Side-chain swaps in an antibody Fv directed at FliW

The target was flagellar assembly factor FliW from Carboxydothermus hydrogenoformans.

Target sequence: MFILRLFSPAFGEIEADESQIFSFPEGLPGFSHLKKFLLIRHRDNSPFFFLIAIDEPEIYFILIEPSRLLADYHVELSCEQQGLLHLSEETPVLSLNIVRIPPEAKEMIINLKAPVVFNLQEKIARQIILDADYPVRYPIPLSKVKEKADAGTK

Starting Fv, numbered sequentially along each chain: VH: QVQLVQPGAEVKKPGTSVKLSCKASGGTFSNYAMHWVRQAPGQGLEWIGEIIPIFGTANYNQKFQGRATLTVDKSTSTAYMELSSLRSEDTAVYYCAREEYYYGSGSYYGMDVWGQGTLLTVSS VL: DIVMTQSPDSLAMSLGERVTLNCKASQSVDSYVSWYQQKPGQSPKLLIYDASNRATGVPDRFSGSGSATDFTLTISSVQAEDVADYHCQQYYSTPWTFGQGTKLEIK

In silico complex, binder last:
């Protein structure tokens, strides 16, 4: 495993395993030029993650794993979407949603319409637009999480 | 820098429809939310709806549901708002406005780029 | 629909004075409020988002505060170019709604 060193204004110096790097063949909406991102899992069983652009590390996104917060939320991919992510029945997958958390807000806004889906085996990821009629702007109380996502929880 | 270009004026008779255009210039039409807001003479701002083309979603103010239709032509970077069954009360300046929906470290939420507006006059 | 009520409807201030504009929501909108400046004959321009964040290029004399239902826009030292209508807007729940506006003039 190679060690990546990266400086981010928000996170300082970061040392990361290449296994945390994901290729985004089409980038993200509004950031189609950013093809590689570092995914940092928040420690202490937080549902939060950070997705940091490797080539422009001042650009990052906050992601949340919805499974513990939203029991009825289901990510169902079409056959075409599964193909774009190289998914088979055995492929380990992580599905995360982009959130917006204003500094003093008590509720975060989750994009439930378009999760970011990670192929954990091939290290590719895409933002997927679901066929189901989920909202793009879904408020949820921050009190539903035990702690906020943070780089460097130690 | 993105600019939103709208025609200056439209004149229509009651009972007809209009399709107003909003073209992104000076940049690419992005995967942002496009909002439509109107302002009747001497009145405040009224939100008509939004379209987010990359997510395939449009949301309407219920007041306009059934009369307003928001669309986007990605090949020309142009957003459209069609308003049917026009009445004299629809006389207003109609703005398009862009919201950067996706945000990174600099998180931004609000209509940061506005067109100059189209004056729609509905009179017989 | 969430009603945004601004006060005062209008005011006239001397140059350099501190101005406070108020906006009250009919129900909690958390911190999801923006403020727009609209000069005569112009389209609105974003000043403040998320209740307190200045948009890019907005002078430091503009600040916003508030949460839940009560919000303020403050201009610490009014300048001649600040003559405009000011609108608050909530984006907590659709339909998005604007206040009726406050007209600021210089004496």
């Amino acid at each position: 495993m190679f060690i990546l060193r990266l400086f981010s204004p928000a996170f300082g110096e970061i040392e990361a395993d290449e296994s945390q790097i994901f290729s985004f063949p089409e980038g993200l909406p509004g950031f189609s030029h950013l093809k590689k991102f570092l995914l940092i899992r928040h420690r202490d069983n937080s549902p939060f993650f950070f997705l940091i652009a490797i080539d422009e590390p001042e650009i990052y996104f906050i992601l949340i794993e919805p499974s513990r917060l939203l029991a009825d939320y289901h990510v169902e991919l079409s056959c075409e979407q599964q193909g774009l992510l190289h998914l088979s029945e055995e492929t380990p997958v992580l599905s995360l949603n982009i959130v917006r958390i204003p500094p003093e807000a008590k509720e975060m806004i989750i994009n439930l319409k378009a999760p970011v889906v990670f192929n954990l085996q091939e290290k590719i990821a895409r933002q997927i637009i679901l066929d189901a009629d989920y909202p793009v702007r879904y408020p949820i109380p921050l009190s539903k999480v035990k702690e906020k996502a943070d780089a460097g929880t130690k | 820098q993105v600019q939103l270009v709208q025609p200056g004026a439209e004149v229509k008779k009651p009972g007809t429809s209009v399709k107003l255009s909003c073209k992104a210039s000076g940049g690419t039409f992005s995967n942002y939310a496009m909002h439509w807001v109107r302002q009747a003479p001497g009145q405040g701002l009224e939100w008509i709806g939004e379209i987010i083309p990359i997510f395939g979603t449009a949301n309407y103010n219920q007041k306009f549901q059934g009369r307003a239709t928001l669309t986007v032509d990605k090949s020309t970077s142009t957003a459209y708002m069609e308003l049917s069954s026009l009445r004299s009360e629809d006389t207003a300046v109609y703005y398009c406005a862009r919201e950067e929906y996706y945000y990174g470290s600099g998180s931004y939420y609000g209509m940061d780029v506005w067109g100059q507006g189209t004056l729609l006059t509905v009179s017989s | 629909d969430i009603v945004m009520t601004q006060s005062p409807d209008s005011l006239a201030m001397s140059l350099g004075e501190r101005v406070t504009l108020n906006c009250k929501a009919s129900q909690s909108v958390d911190s999801y409020v923006s403020w727009y400046q609209q000069k005569p004959g112009q389209s609105p321009k974003l000043l403040i988002y998320d209740a307190s964040n200045r948009a890019t290029g907005v002078p430091d004399r503009f600040s916003g505060s508030g949460s839940a239902t009560d919000f303020t826009l403050t201009i610490s030292s009014v300048q001649a170019e600040d003559v405009a209508d000011y609108h608050c807007q909530q984006y907590y729940s659709t339909p998005w709604t604007f206040g009726q506006g406050t007209k600021l003039e210089i004496k």

All structures and changes in binding described here were computed predictions, and none was checked by experiment.

The first mutant carried H:Ile54→Phe in CDR-H2 and was predicted to bind worse than the parent sequence, meaning the best design so far. (H: and L: mark the heavy and light chains; FliW residues have no prefix.) H:Ile54 had rested against Pro29 and Ile129. The mutant could not be placed reliably on FliW, so its contacts offered no explanation. The swap was dropped.

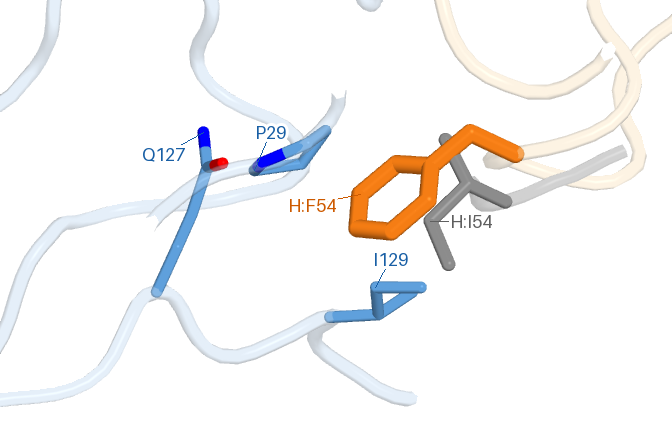
H:Ile54→Phe near Pro29, Gln127 and Ile129, with the old side chain gray, the new one orange and target residues blue. In every panel, a dashed line is a polar contact in that particular model; only those that persist from model to model count as bonds in the text.

Upon H:Tyr101→Trp in CDR-H3, the modelled complex formed slightly less readily. Tryptophan kept the contact with Val136 and added Arg137, but H:Ile54 lost Ile129 and H:Tyr102 no longer lay against Gln127. The larger ring may have gained its contact at its neighbours' expense. Tyrosine stayed.

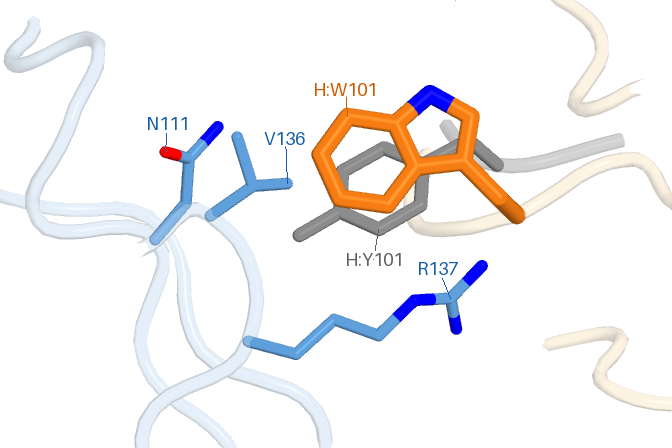
H:Tyr101→Trp with Asn111, Val136 and Arg137 of FliW.

Our model estimated that H:Phe55→Tyr in CDR-H2 boosted binding. Phenylalanine had sat against the nonpolar Ala114, Ile129 and Val136. Tyrosine preserved those contacts, reached Lys113 and hydrogen-bonded to Asn111. A ring tipped with a hydroxyl plausibly suited this greasy patch with a polar edge, enough to outweigh losses elsewhere: H:Ile54 left Ile129, and H:Tyr102 gave up Pro29 and its hydrogen bond to Gln127. This mutant became the parent sequence.

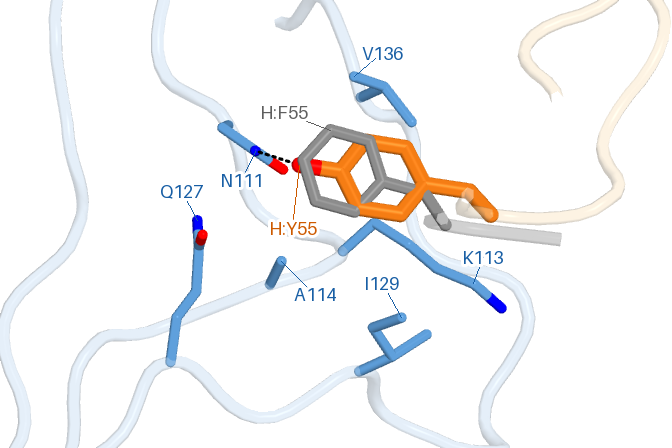
H:Phe55→Tyr with Asn111, Lys113, Ala114, Ile129 and Val136 of FliW.

The mutant combining H:Tyr55→Phe with H:Ser105→Leu in CDR-H3 was expected to bind less tightly than the parent sequence. Phenylalanine touched Gln127 but lost Asn111 and Lys113. Leucine stayed against Tyr60 and reached Ile62, but could not reproduce serine's hydrogen bond to the Glu58 backbone. H:Tyr102 regained its bond to Gln127. Each swap removed a hydrogen-bonding hydroxyl, so either could have contributed, and neither was kept.

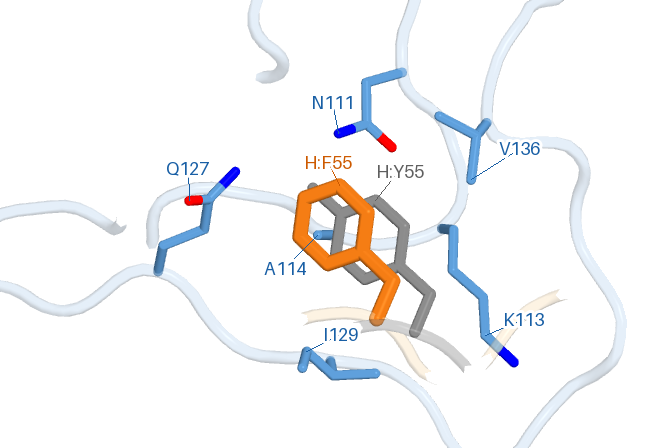
H:Tyr55→Phe with Asn111, Lys113, Gln127 and Ile129 of FliW.

What H:Tyr55→Phe, H:Asn59→Asp and H:Asn61→Ala together did to predicted binding was weaken it slightly. Neither H:59 in CDR-H2 nor H:61 in the framework made lasting contact with FliW, before or after. The Asn111 hydrogen bond vanished again, a plausible but unisolated cause. Meanwhile H:Thr57 met Lys113, H:Tyr102 met Phe31, and H:Ser105 paired its backbone with that of Tyr60. The parent sequence stood.

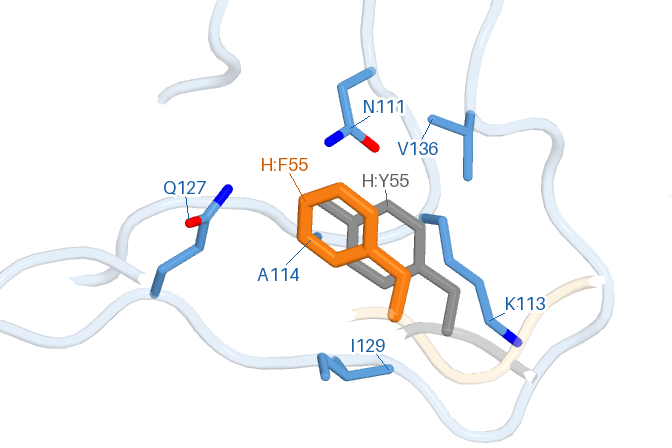
H:Tyr55→Phe beside FliW's Asn111, Lys113, Ala114 and Val136.

Consider H:Met34→Ile in CDR-H1 with L:Ser31→Arg in CDR-L1. Relative to the parent sequence, predicted affinity was essentially unchanged. H:34 made no sustained target contact in either form. L:Ser31 had only grazed the loop from Pro103 to Ala105, whereas the longer, positive arginine lay against Glu104 and Ala105 and formed a salt bridge with Glu104. The heavy chain gained hydrogen bonds to Gln127, Asn111 and Tyr60 but lost contacts with Gly30 and Lys113. Surface salt bridges often yield little because both charges must shed water, which may have applied here. Neither swap was adopted.

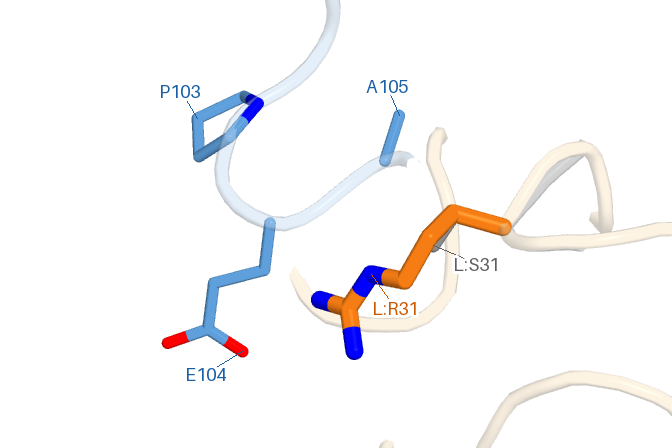
L:Ser31→Arg with Pro103, Glu104 and Ala105 of FliW.

For H:Tyr55→Phe plus L:Ser31→Arg, the predicted result against the parent sequence was a near tie. Arginine again formed a salt bridge with Glu104, and it also hydrogen-bonded to the Pro103 backbone, while phenylalanine gave up the bond to Asn111. A gain in one chain may have balanced a loss in the other. The parent sequence was retained.

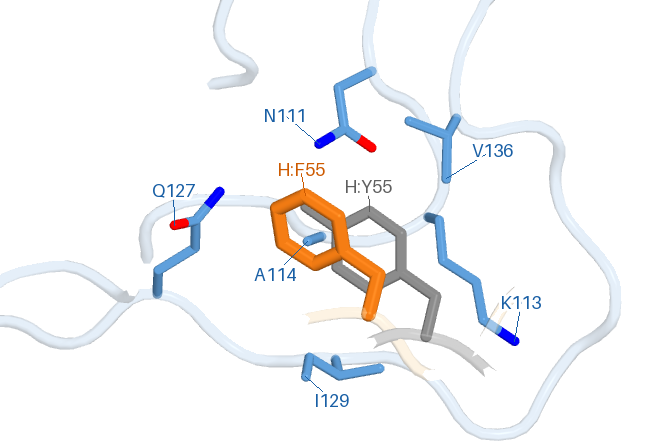
H:Tyr55→Phe among FliW's Asn111, Ala114, Gln127, Ile129 and Val136.

Upon H:Asn31→Asp in CDR-H1 and H:Gly106→Asp in CDR-H3, the modelled complex formed more readily. H:Asn31 had leaned on Pro29 and Gly30; aspartate let go of Pro29 but stayed on Gly30 and hydrogen-bonded to its backbone. H:Asp106 brushed Glu58 and Ile59, where glycine had made no lasting contact. H:Tyr102 also settled against Pro29, Gly30 and Phe31. A closer fit to this target loop may explain the gain, though the credit could not be divided. Both swaps entered the parent sequence.

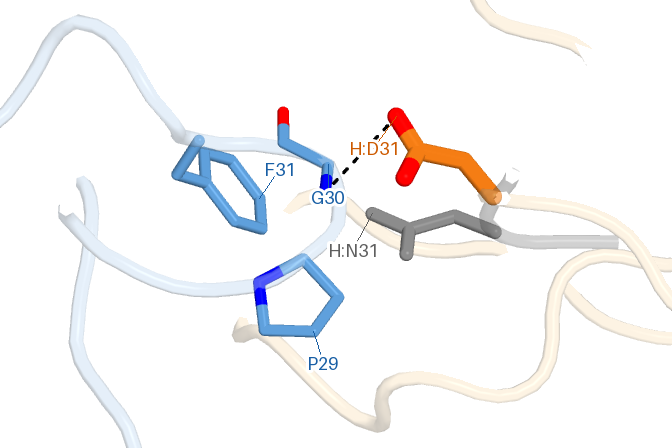
H:Asn31→Asp with Pro29, Gly30 and Phe31 of FliW.

Our model estimated that H:Tyr103→Trp, L:Ser31→Arg and L:Ser93→Arg together boosted binding. In CDR-H3, H:Tyr103 had covered the strand residues Ile98, Val99, Arg100 and Ile109. The broader tryptophan ring kept these and extended to Ile110, Asn111 and Arg137, an apparently good match for a largely hydrophobic surface. L:Arg31 hydrogen-bonded to the Pro103 backbone and lay along Glu104 and Ala105, while L:93 in CDR-L3 had no regular partner before or after. No single swap could be credited, and all three were carried forward.

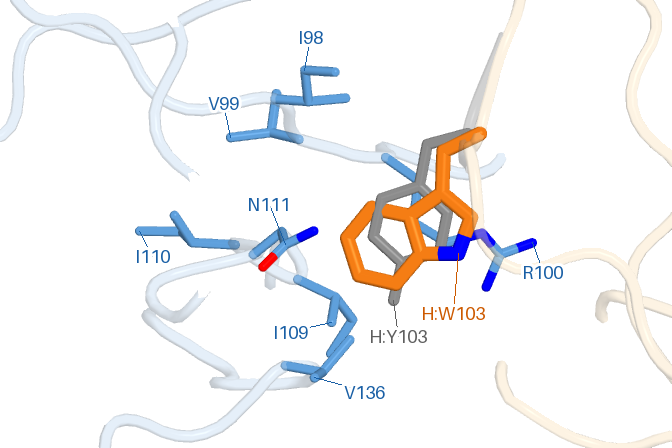
H:Tyr103→Trp with Ile98, Val99, Arg100, Ile109, Ile110 and Asn111 of FliW.

The mutant carrying H:Asn61→Ala and H:Tyr102→His was expected to bind far less tightly than the parent sequence. The framework asparagine had not engaged FliW, whereas the CDR-H3 tyrosine had covered Pro29, Gly30 and Phe31. Placing a smaller, more polar ring there seemed the likelier cause, but no trustworthy bound arrangement emerged to test that inference. Both swaps were discarded.

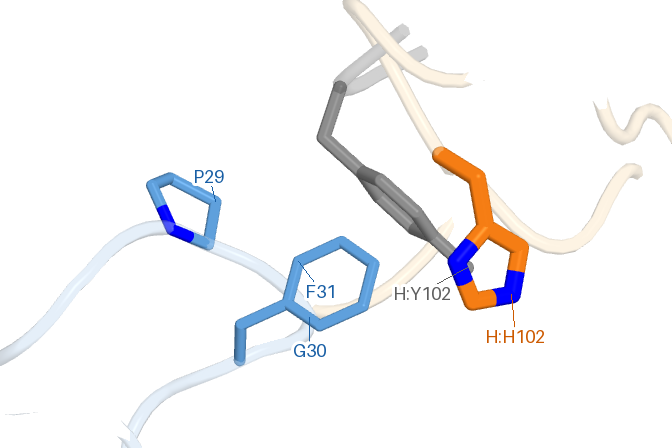
H:Tyr102→His with Pro29, Gly30 and Phe31 of FliW.

What L:Asn53→Tyr in CDR-L2 did to predicted binding was weaken it. Asparagine had lacked a consistent partner, and tyrosine found one in Pro103. Across the interface, however, H:Tyr102 lost Gly30 and Phe31, although H:Ile54 picked up Pro29. The new contact may have shifted how the Fv sat on FliW. The swap was rejected.

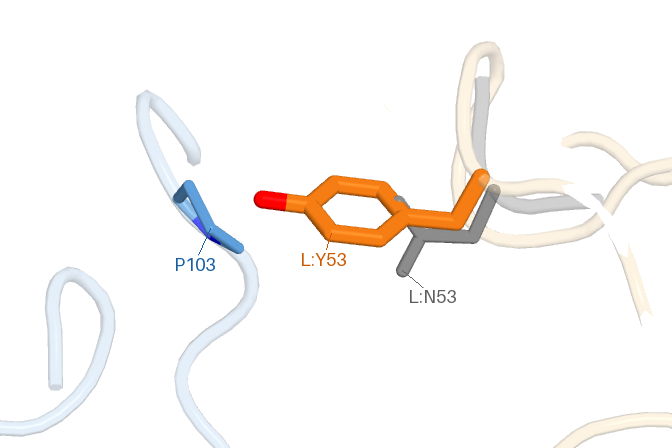
L:Asn53→Tyr with Pro103 of FliW.

Consider L:Asn53→Tyr together with H:His35→Glu in CDR-H1. Predicted affinity was about level with that of the parent sequence. Tyrosine again met Pro103, and H:35 only skimmed Arg137 in either form. H:Asp31 no longer rested on Gly30, while L:Asp30 lost its close approach to the like-charged Glu107. Since the tyrosine alone had been unfavorable, glutamate appeared to compensate, perhaps through attraction to Arg137. Neither swap was kept.

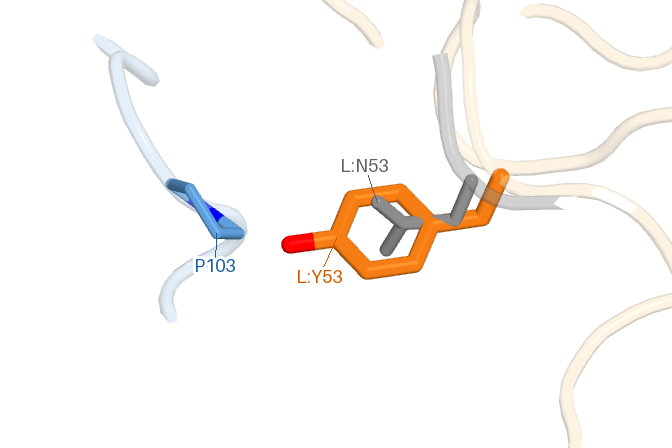
L:Asn53→Tyr beside FliW's Pro103.

For H:Glu100→Asp plus H:Tyr102→Leu, both in CDR-H3, predicted binding came out worse than for the parent sequence. Neither acid at H:100 held on to FliW. Leucine retained only Phe31 of the tyrosine's partners, H:Asp31 lost its hold on Gly30, and H:Ile52 left Val136. New contacts by H:Ile54 and H:Tyr101 apparently did not make up the difference, and the pair was dropped.

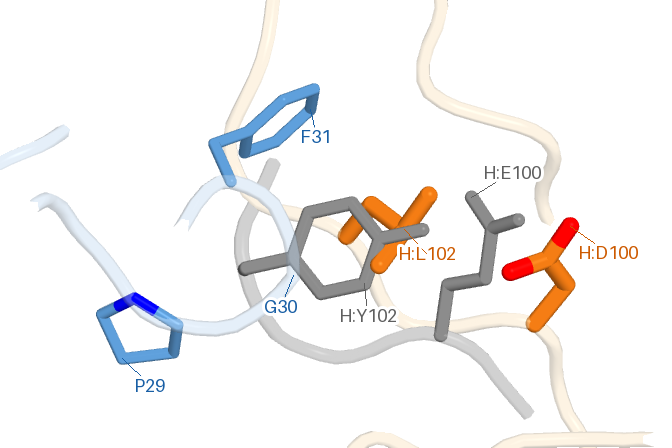
H:Tyr102→Leu and H:Glu100→Asp with Pro29, Gly30 and Phe31 of FliW.

Upon H:Tyr102→Leu alone, the modelled complex formed less readily. Leucine lost Gly30 but kept Pro29 and Phe31 and added Leu28, Phe61 and Ile98. Its neighbour H:Trp103, however, came away from Ile98, Val99 and Ile110. Every replacement of H:Tyr102 had accompanied a predicted decline, suggesting that tyrosine fitted this loop while letting nearby residues keep their own contacts. The swap was not kept.

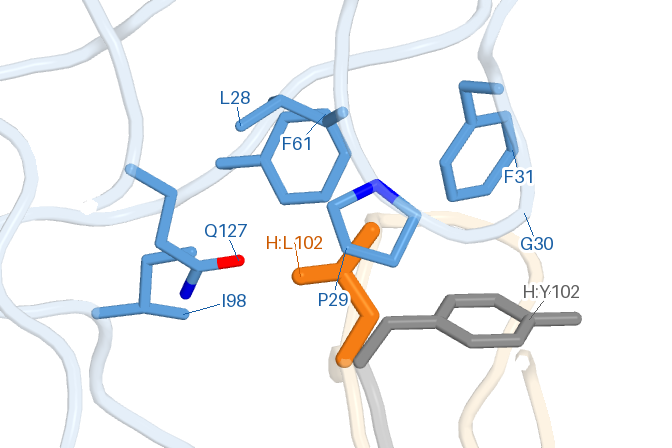
H:Tyr102→Leu with Leu28, Pro29, Gly30, Phe31, Phe61 and Ile98 of FliW.

The best design overall carried H:Asn31→Asp, H:Phe55→Tyr, H:Tyr103→Trp, H:Gly106→Asp, L:Ser31→Arg and L:Ser93→Arg. It was predicted to bind far better than the starting Fv, with moderate confidence in its modelled interface.

Final sequence: VH: QVQLVQPGAEVKKPGTSVKLSCKASGGTFSDYAMHWVRQAPGQGLEWIGEIIPIYGTANYNQKFQGRATLTVDKSTSTAYMELSSLRSEDTAVYYCAREEYYWGSDSYYGMDVWGQGTLLTVSS VL: DIVMTQSPDSLAMSLGERVTLNCKASQSVDRYVSWYQQKPGQSPKLLIYDASNRATGVPDRFSGSGSATDFTLTISSVQAEDVADYHCQQYYRTPWTFGQGTKLEIK

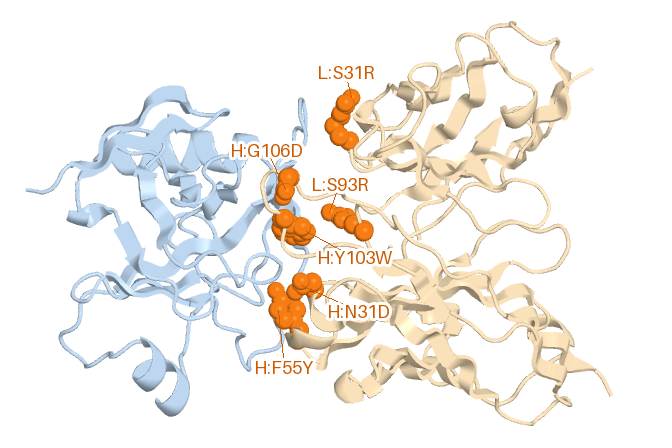
The whole final complex, with FliW pale blue, the Fv pale orange and side chains that differ from the start as orange spheres.

The predictions favored a binder built around three aromatic residues: tyrosine at H:55, with its ring on Ala114, Ile129 and Val136 and a hydrogen bond to Asn111; tyrosine at H:102, against Pro29 to Phe31; and tryptophan at H:103, across the strands bearing Ile98 and Ile109. They also favored hydrogen bonds to target backbone from H:Asp31, H:Ser105 and L:Arg31. Among the adopted swaps, only H:Phe55→Tyr was tested alone. Acidic partners for Arg137 (H:Glu50 and H:Glu99) and Arg100 (L:Asp50) were present at both start and finish, as were hydrogen bonds to Glu107 from L:Asp30, L:Tyr32 and L:Tyr92, but these residues were never varied.

The predictions argued against smaller side chains at H:102, phenylalanine at H:54, tyrosine at L:53 on its own and, mildly, tryptophan at H:101. Leucine at H:105 remained suspect, though it was never isolated. Above all, they favored judging a swap by the whole interface, since a side chain that gained contacts could still cost more elsewhere.